Mutational analysis of a minibinder against a DUF4367 domain-containing protein

The target is a DUF4367 domain-containing protein from Bacillota.

Target sequence: MGTYVEKPSLKVDWEQYADHATNDSMVKRGINQEMVDSYVANGKALSQGNGKYAFVSRDGVAVVTSNGKLVTTWSSANFDANMLEIVDKLFGKGK

Starting binder sequence: SFGAFLESLGTEEGYEEALDRMENPNYSPDSMRERGIISEAELEEFHEKLFRAMMPFIKKELQ

This is the structural model for those sequences.
């Protein structure tokens, strides 16, 4: 779990999951669909097991299922020291 | 109970089960919130605990 893997061709299916309560939660954190799509597009994929992936970028993280369902998302505004260390290891120290 | 489910997120097995549960339209925290079984506050606690549980497993693989 948490294994860095070759990035899958996976995107959030906003149409199928438009009314799910997770979408309301992310808006309260200041995160919109465009931001989540950028985390997935620019992020590195870390397997979470059973076809689920964490896409980690400098700007945020999105956890997505193989069916395109957004599990959770958090922006870099919410990153603690653990998450900053993860980002540094994935992308190198930012300049 | 939902509280027991949230406490399970502290283990690798519980975290994996939570991710599988998210795909289940009958038992996912999203579905439970939409049906009024859990409160908005309980859903937010789920998201925070899930995020906190995720980090140690990722750090372990990035040595």
């Amino acid at each position: 779990m948490g294994t860095y893997v070759e990035k899958p061709s996976l995107k959030v299916d906003w149409e199928q999951y438009a009314d799910h309560a997770t979408n309301d939660s992310m808006v309260k954190r200041g995160i919109n669909q465009e931001m989540v799509d950028s985390y997935v597009a620019n992020g590195k994929a870390l397997s979470q097991g059973n076809g689920k992936y964490a896409f980690v970028s400098r700007d945020g993280v999105a956890v997505v299922t193989s069916n395109g369902k957004l599990v959770t998302t958090w922006s870099s505004a919410n990153f603690d020291a653990n998450m900053l260390e993860i980002v540094d290891k994935l992308f190198g120290k930012g300049k | 109970s939902f509280g027991a489910f949230l406490e399970s997120l502290g283990t690798e097995e519980g975290y994996e089960e939570a991710l599988d549960r998210m795909e289940n339209p009958n038992y996912s925290p999203d579905s439970m919130r939409e049906r009024g079984i859990i409160s908005e506050a309980e859903l937010e606690e789920f998201h925070e605990k899930l995020f906190r549980a995720m980090m140690p497993f990722i750090k372990k693989e990035l040595q």

All structures and binding outcomes described here come from prediction, and none has been measured.

1. M22L, placed in the starting design, shifts predicted binding unfavorably. Leucine preserves methionine's packing against target V71 and its backbone hydrogen bond to target K69, so local contacts do not explain the decline. Elsewhere, binder D30 loses its salt bridge to target K69. The starting design remains the parent.

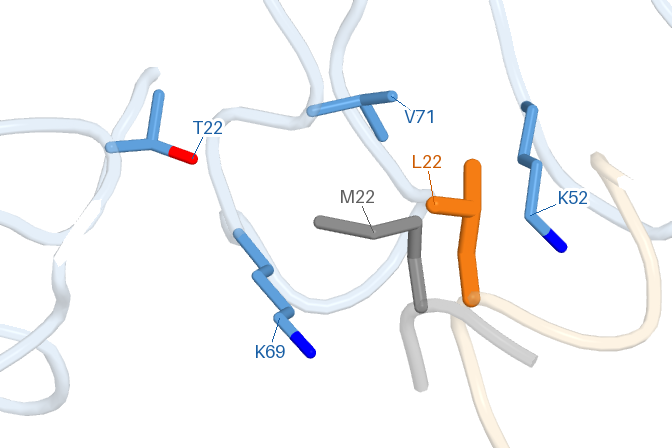
M22L near target T22, K52, K69 and V71, with the old side chain gray, the new one orange and target residues blue. Only one of the repeated predictions is pictured each time, with dashes for its possible hydrogen bonds; a bond that most other predictions lack is treated as absent in the text.

2. The K59V variant is predicted to bind as well as the parent. In helix 4, lysine's hydrogen bond to target N82 and salt bridge to E85 give way to valine packing against target L46, I86 and L90. Hydrophobic contact may offset the lost polar bonds. The mutation is not kept.

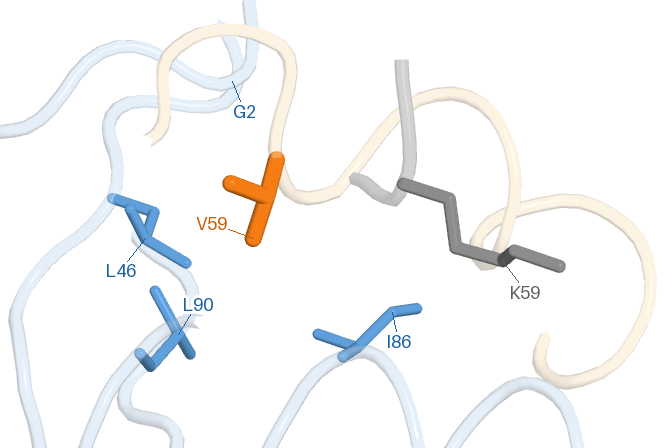
K59V near target L46, I86 and L90, with the old binder laid onto the new pose.

3. With M22L, E23K, E34D and L43R, predicted binding worsens. The charge reversal at binder position 23 removes a salt bridge to target K52, and the shorter D34 loses a hydrogen bond to the target A21 backbone. Binder R43 gains hydrogen bonds to target T22 and V71, but the whole pose shifts, obscuring individual effects. The parent stands.

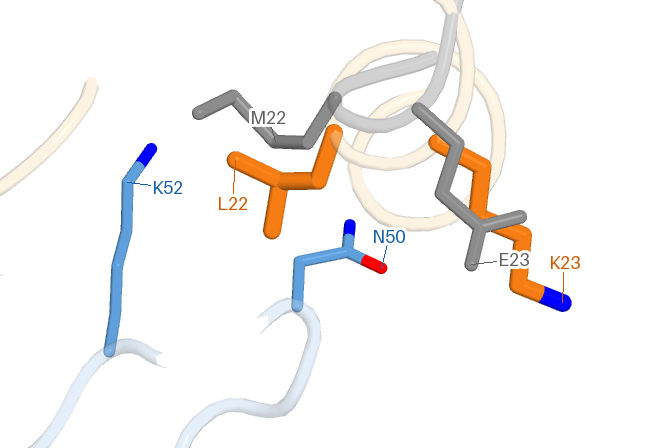
M22L and E23K near target N50 and K52, with the old binder laid onto the new pose.

4. The E34L variant matches the parent in predicted binding and is not retained. This helix 3 residue exchanges its hydrogen bond to the target A21 backbone for packing against target D19 and A21, apparently an even trade.

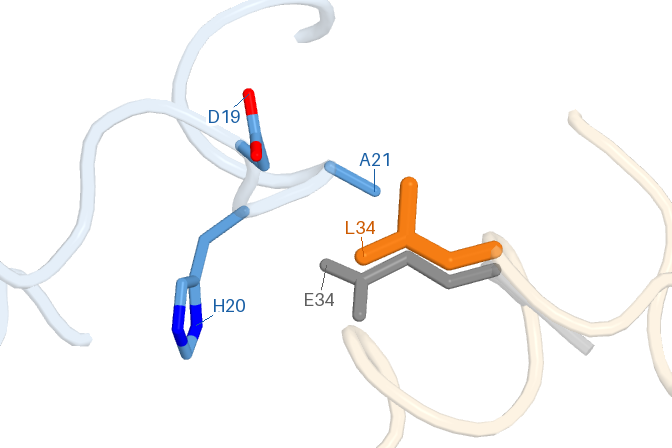
E34L beside target D19, H20 and A21.

5. E34A is expected to leave the binder just as able to bind. Alanine makes no stable contact with the target, which suggests that neither glutamate's hydrogen bond nor leucine's packing contributes much here. The parent keeps E34.

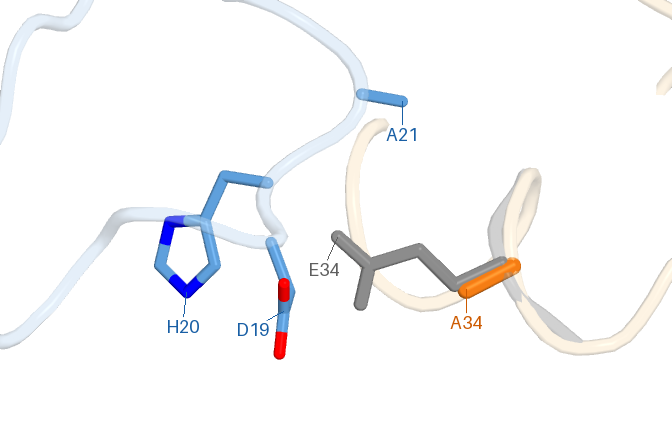
E34A beside target D19, H20 and A21.

6. M54I, placed in the parent, leaves predicted binding where it was. The branched side chain in helix 4 rests against target Q48 instead of V61, and a backbone hydrogen bond to target K69 passes from binder M22 to E23. The interface seems to absorb the rearrangement, and M54 stays.

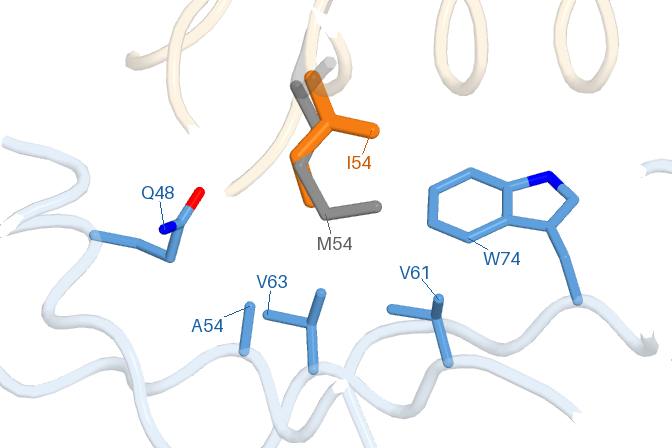
M54I among target Q48, V61, V63 and W74.

7. The variant carrying E23Y, R52K, E61L and L62A is predicted to be a worse binder than the parent. Binder Y23 loses the salt bridge to target K52, and binder K52, though still positive, does not maintain arginine's bridge to target D80. These losses may outweigh the added packing of binder L61 against target Y4 and L46. The set is dropped.

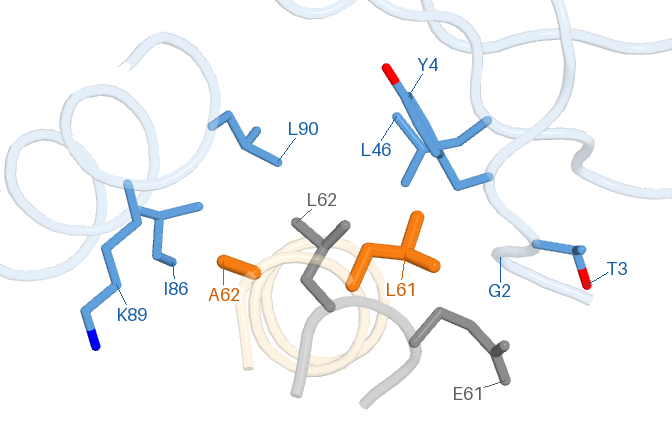
E61L and L62A near target G2, T3, Y4, L46, I86, K89 and L90.

8. Predicted binding holds with E61A. Alanine, near the end of helix 4, still touches target G2 but no longer reaches T3, suggesting that the glutamate side chain is dispensable. The parent is unchanged.

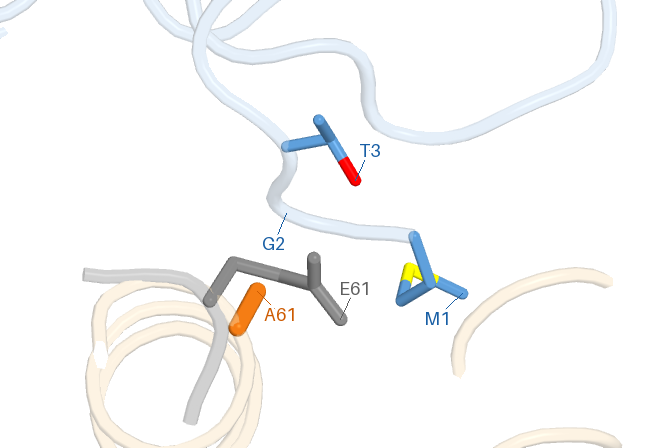
E61A beside target M1, G2 and T3.

9. The E16K variant outperforms the parent in predicted binding and replaces it. In helix 2, lysine only grazes target Q48, and binder positions 12, 15 and 16 all release target M1. Meanwhile, binder E23 gains a hydrogen bond to target N67, and binder D30 gains one to the target A21 backbone. Lysine's own contacts do not explain the benefit, which may arise from this wider adjustment.

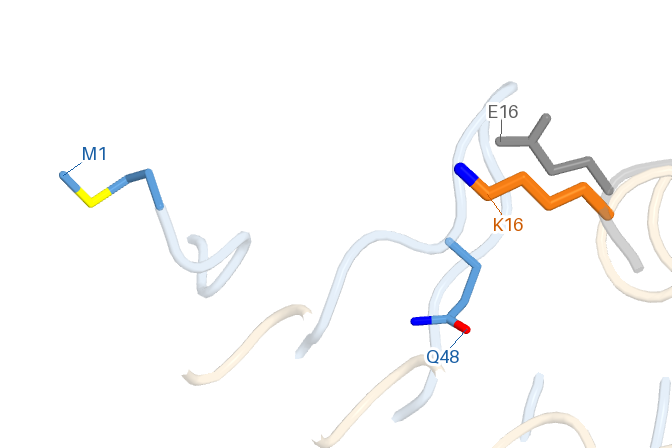
E16K near target M1 and Q48.

10. Together, E40D, F51L, K59P and E61R are expected to leave the binder far less able to bind. No reliable pose emerges, so the new contacts are unknown. In the parent, E40 pairs with target K28, and F51 sits against target W74, F79 and M83. Shortening these side chains could weaken both contacts, and proline could distort helix 4, but the effects cannot be separated. None is kept.

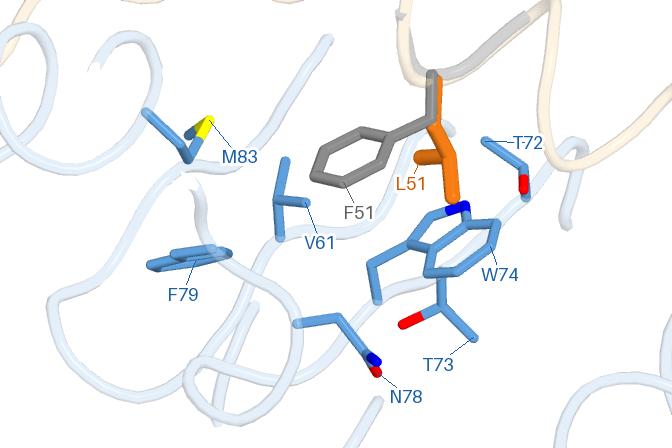
F51L near target W74, F79 and M83, with the variant laid onto the earlier design's pose.

11. M22L, placed in the parent that now carries E16K, shifts predicted binding unfavorably and is discarded. Leucine retains the contacts with target K69 and V71 and adds packing against K52. However, the salt bridges from binder D20 to target K52 and from binder D30 to target K69 disappear, so the cost may be indirect.

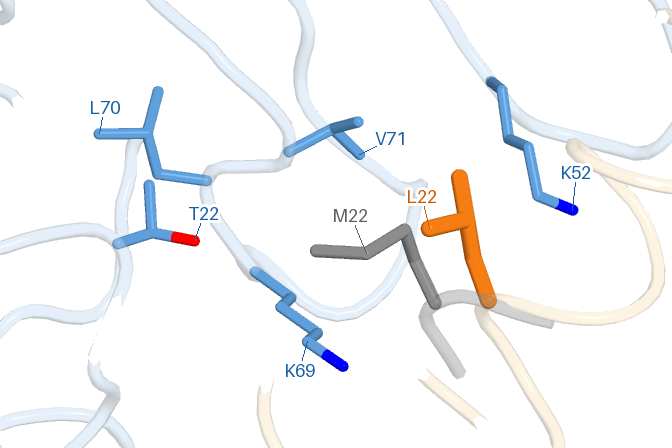
M22L near target K52, K69, L70 and V71.

12. The variant combining M22L, Y27I, E48N and P56D is predicted to be a better binder than the parent, and all four mutations are carried forward. Binder L22 now lies against target V71 and T72, while binder N48 trades packing against target W74 for a hydrogen bond to N78. Binder I27, in a loop, and D56, in helix 4, make no lasting target contact, like their predecessors. Since M22L alone is unfavorable, its companions probably offset or alter its effect, though none can be credited individually.

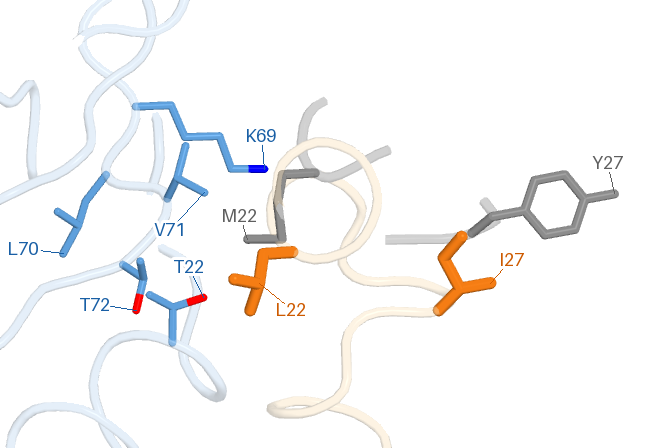
M22L and Y27I with target T22, K69, V71 and T72.

13. With L19Y, L22K, L43E and F51H, predicted binding worsens sharply, although every new residue forms a hydrogen bond. Binder H51 still touches target W74 but loses F79 and M83, and binder D20 loses its bonds to target N50 and K52. The new polar bonds may be poor compensation for these losses, particularly at the hydrophobic patch. The parent is retained.

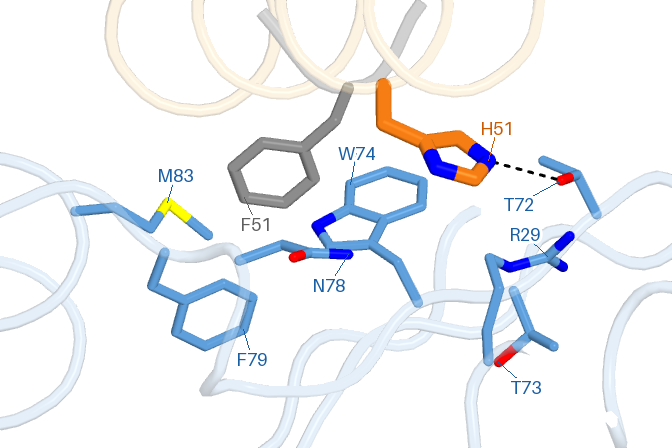
F51H among target R29, T72, W74, F79 and M83.

14. The L62I variant matches the parent in predicted binding and is not adopted. Packing at the end of helix 4 moves from target L90 to I86 and K89, suggesting that either aliphatic shape suits this surface.

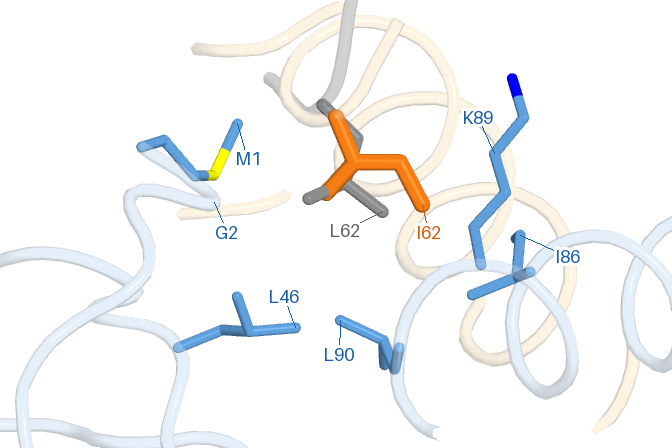
L62I near target I86, K89 and L90.

15. K16Y, L19V, P25W and H47L together are expected to leave the binder much less able to bind. Binder L47 loses histidine's hydrogen bonds to target T72 and W74, and the shorter V19 keeps target K52 but loses Q48 and V63. Either loss could contribute. Binder Y16 gains packing against target M1 and Q48, while the loop residue W25 finds no stable partner. The set is discarded.

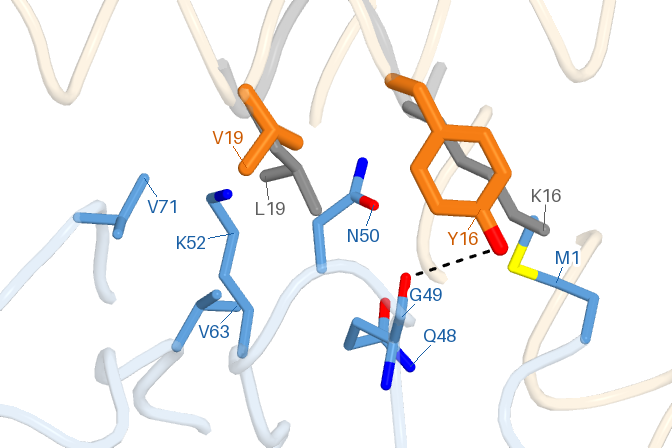
L19V and K16Y near target M1, Q48, K52 and V63.

16. Y15W, N48S, L50F and E61N, placed in the parent, shift predicted binding very unfavorably. Binder W15 and S48 lose hydrogen bonds to target Q48 and N78 respectively, plausibly because tryptophan lacks tyrosine's hydroxyl and serine lacks asparagine's reach. Packing at binder position 50 moves from target W74 to T72, and binder N61 gains a hydrogen bond to the target G2 backbone. The parent stays.

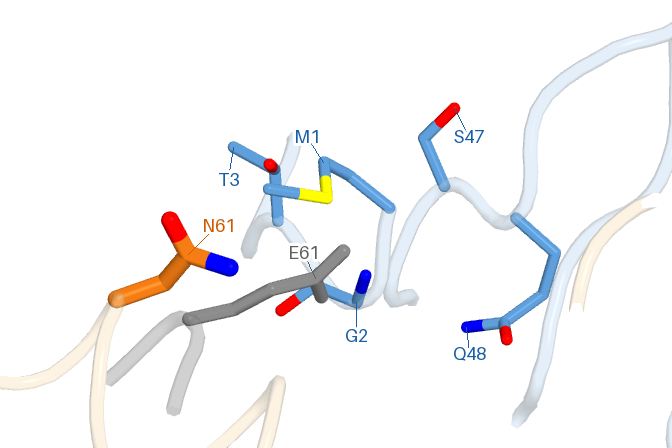
E61N near target G2, T3, S47 and Q48.

17. The variant carrying E23M, F51Y, R52V and L62F is predicted to bind less well than the parent and is not kept. Binder Y51 preserves the aromatic packing and adds a hydrogen bond to the target N78 backbone, while binder F62 meets target K89 instead of L90. Binder M23 and V52 forfeit the salt bridges to target K52 and D80. Variant 7 loses the same pair, making this a plausible cause, though neither bridge is tested alone.

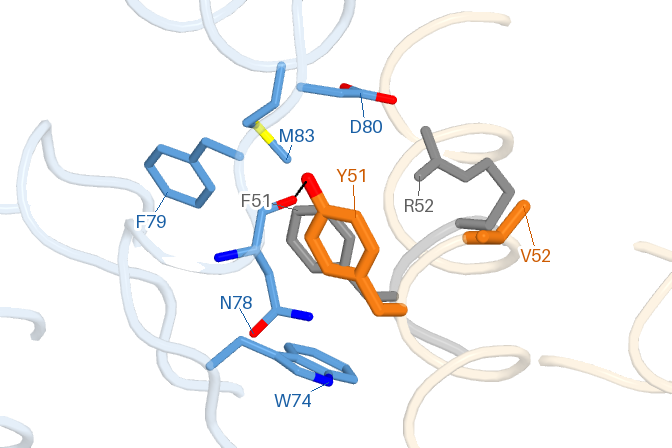
F51Y and R52V near target W74, N78, F79, D80 and M83.

The best design overall is variant 12, which carries E16K, M22L, Y27I, E48N and P56D. It is predicted to bind far better than the starting design, and its interface is modelled with confidence.

Final binder sequence: SFGAFLESLGTEEGYKEALDRLENPNISPDSMRERGIISEAELEEFHNKLFRAMMDFIKKELQ

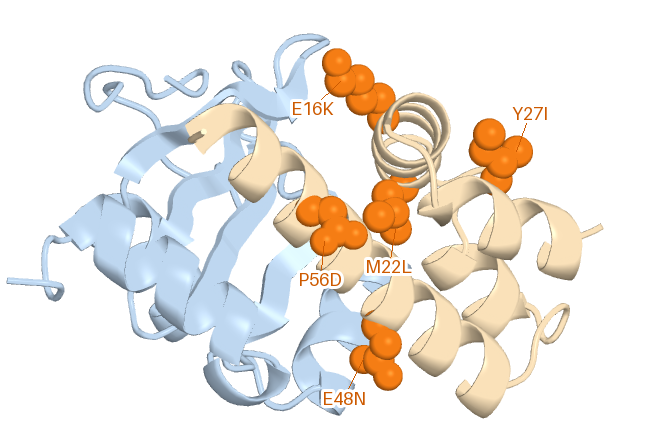
The final complex, with the target pale blue, the binder pale orange and side chains that differ from the start as orange spheres.

Against this target, the predictions favor a hydrophobic face on helix 4. An aromatic F51 meets target W74, F79 and M83, while binder L50, M54, M55, I58 and L62 cover the surface extending to target L46, I86 and L90. Polar partners border this face: binder H47 and N48 hydrogen-bond to target T72 and N78, and binder E40 and R52 pair with target K28 and D80. In helix 3, binder D30 hydrogen-bonds to target S25.

On helix 2, the predictions favor lysine over glutamate at position 16, the only gain traced to a single mutation. They also favor Y15 bonding to target Q48, L19 reaching target V63, and acidic D20 and E23 around target K52. Binder positions 34, 54, 59, 61 and 62 tolerate the single mutations tried.

The predictions disfavor M22L on its own. They also disfavor combinations that remove the salt bridges to target K52 and D80, put leucine or histidine at position 51, introduce proline at 59, or strip the hydrogen bonds from positions 15, 47 and 48, although the cost of each separate change remains an inference.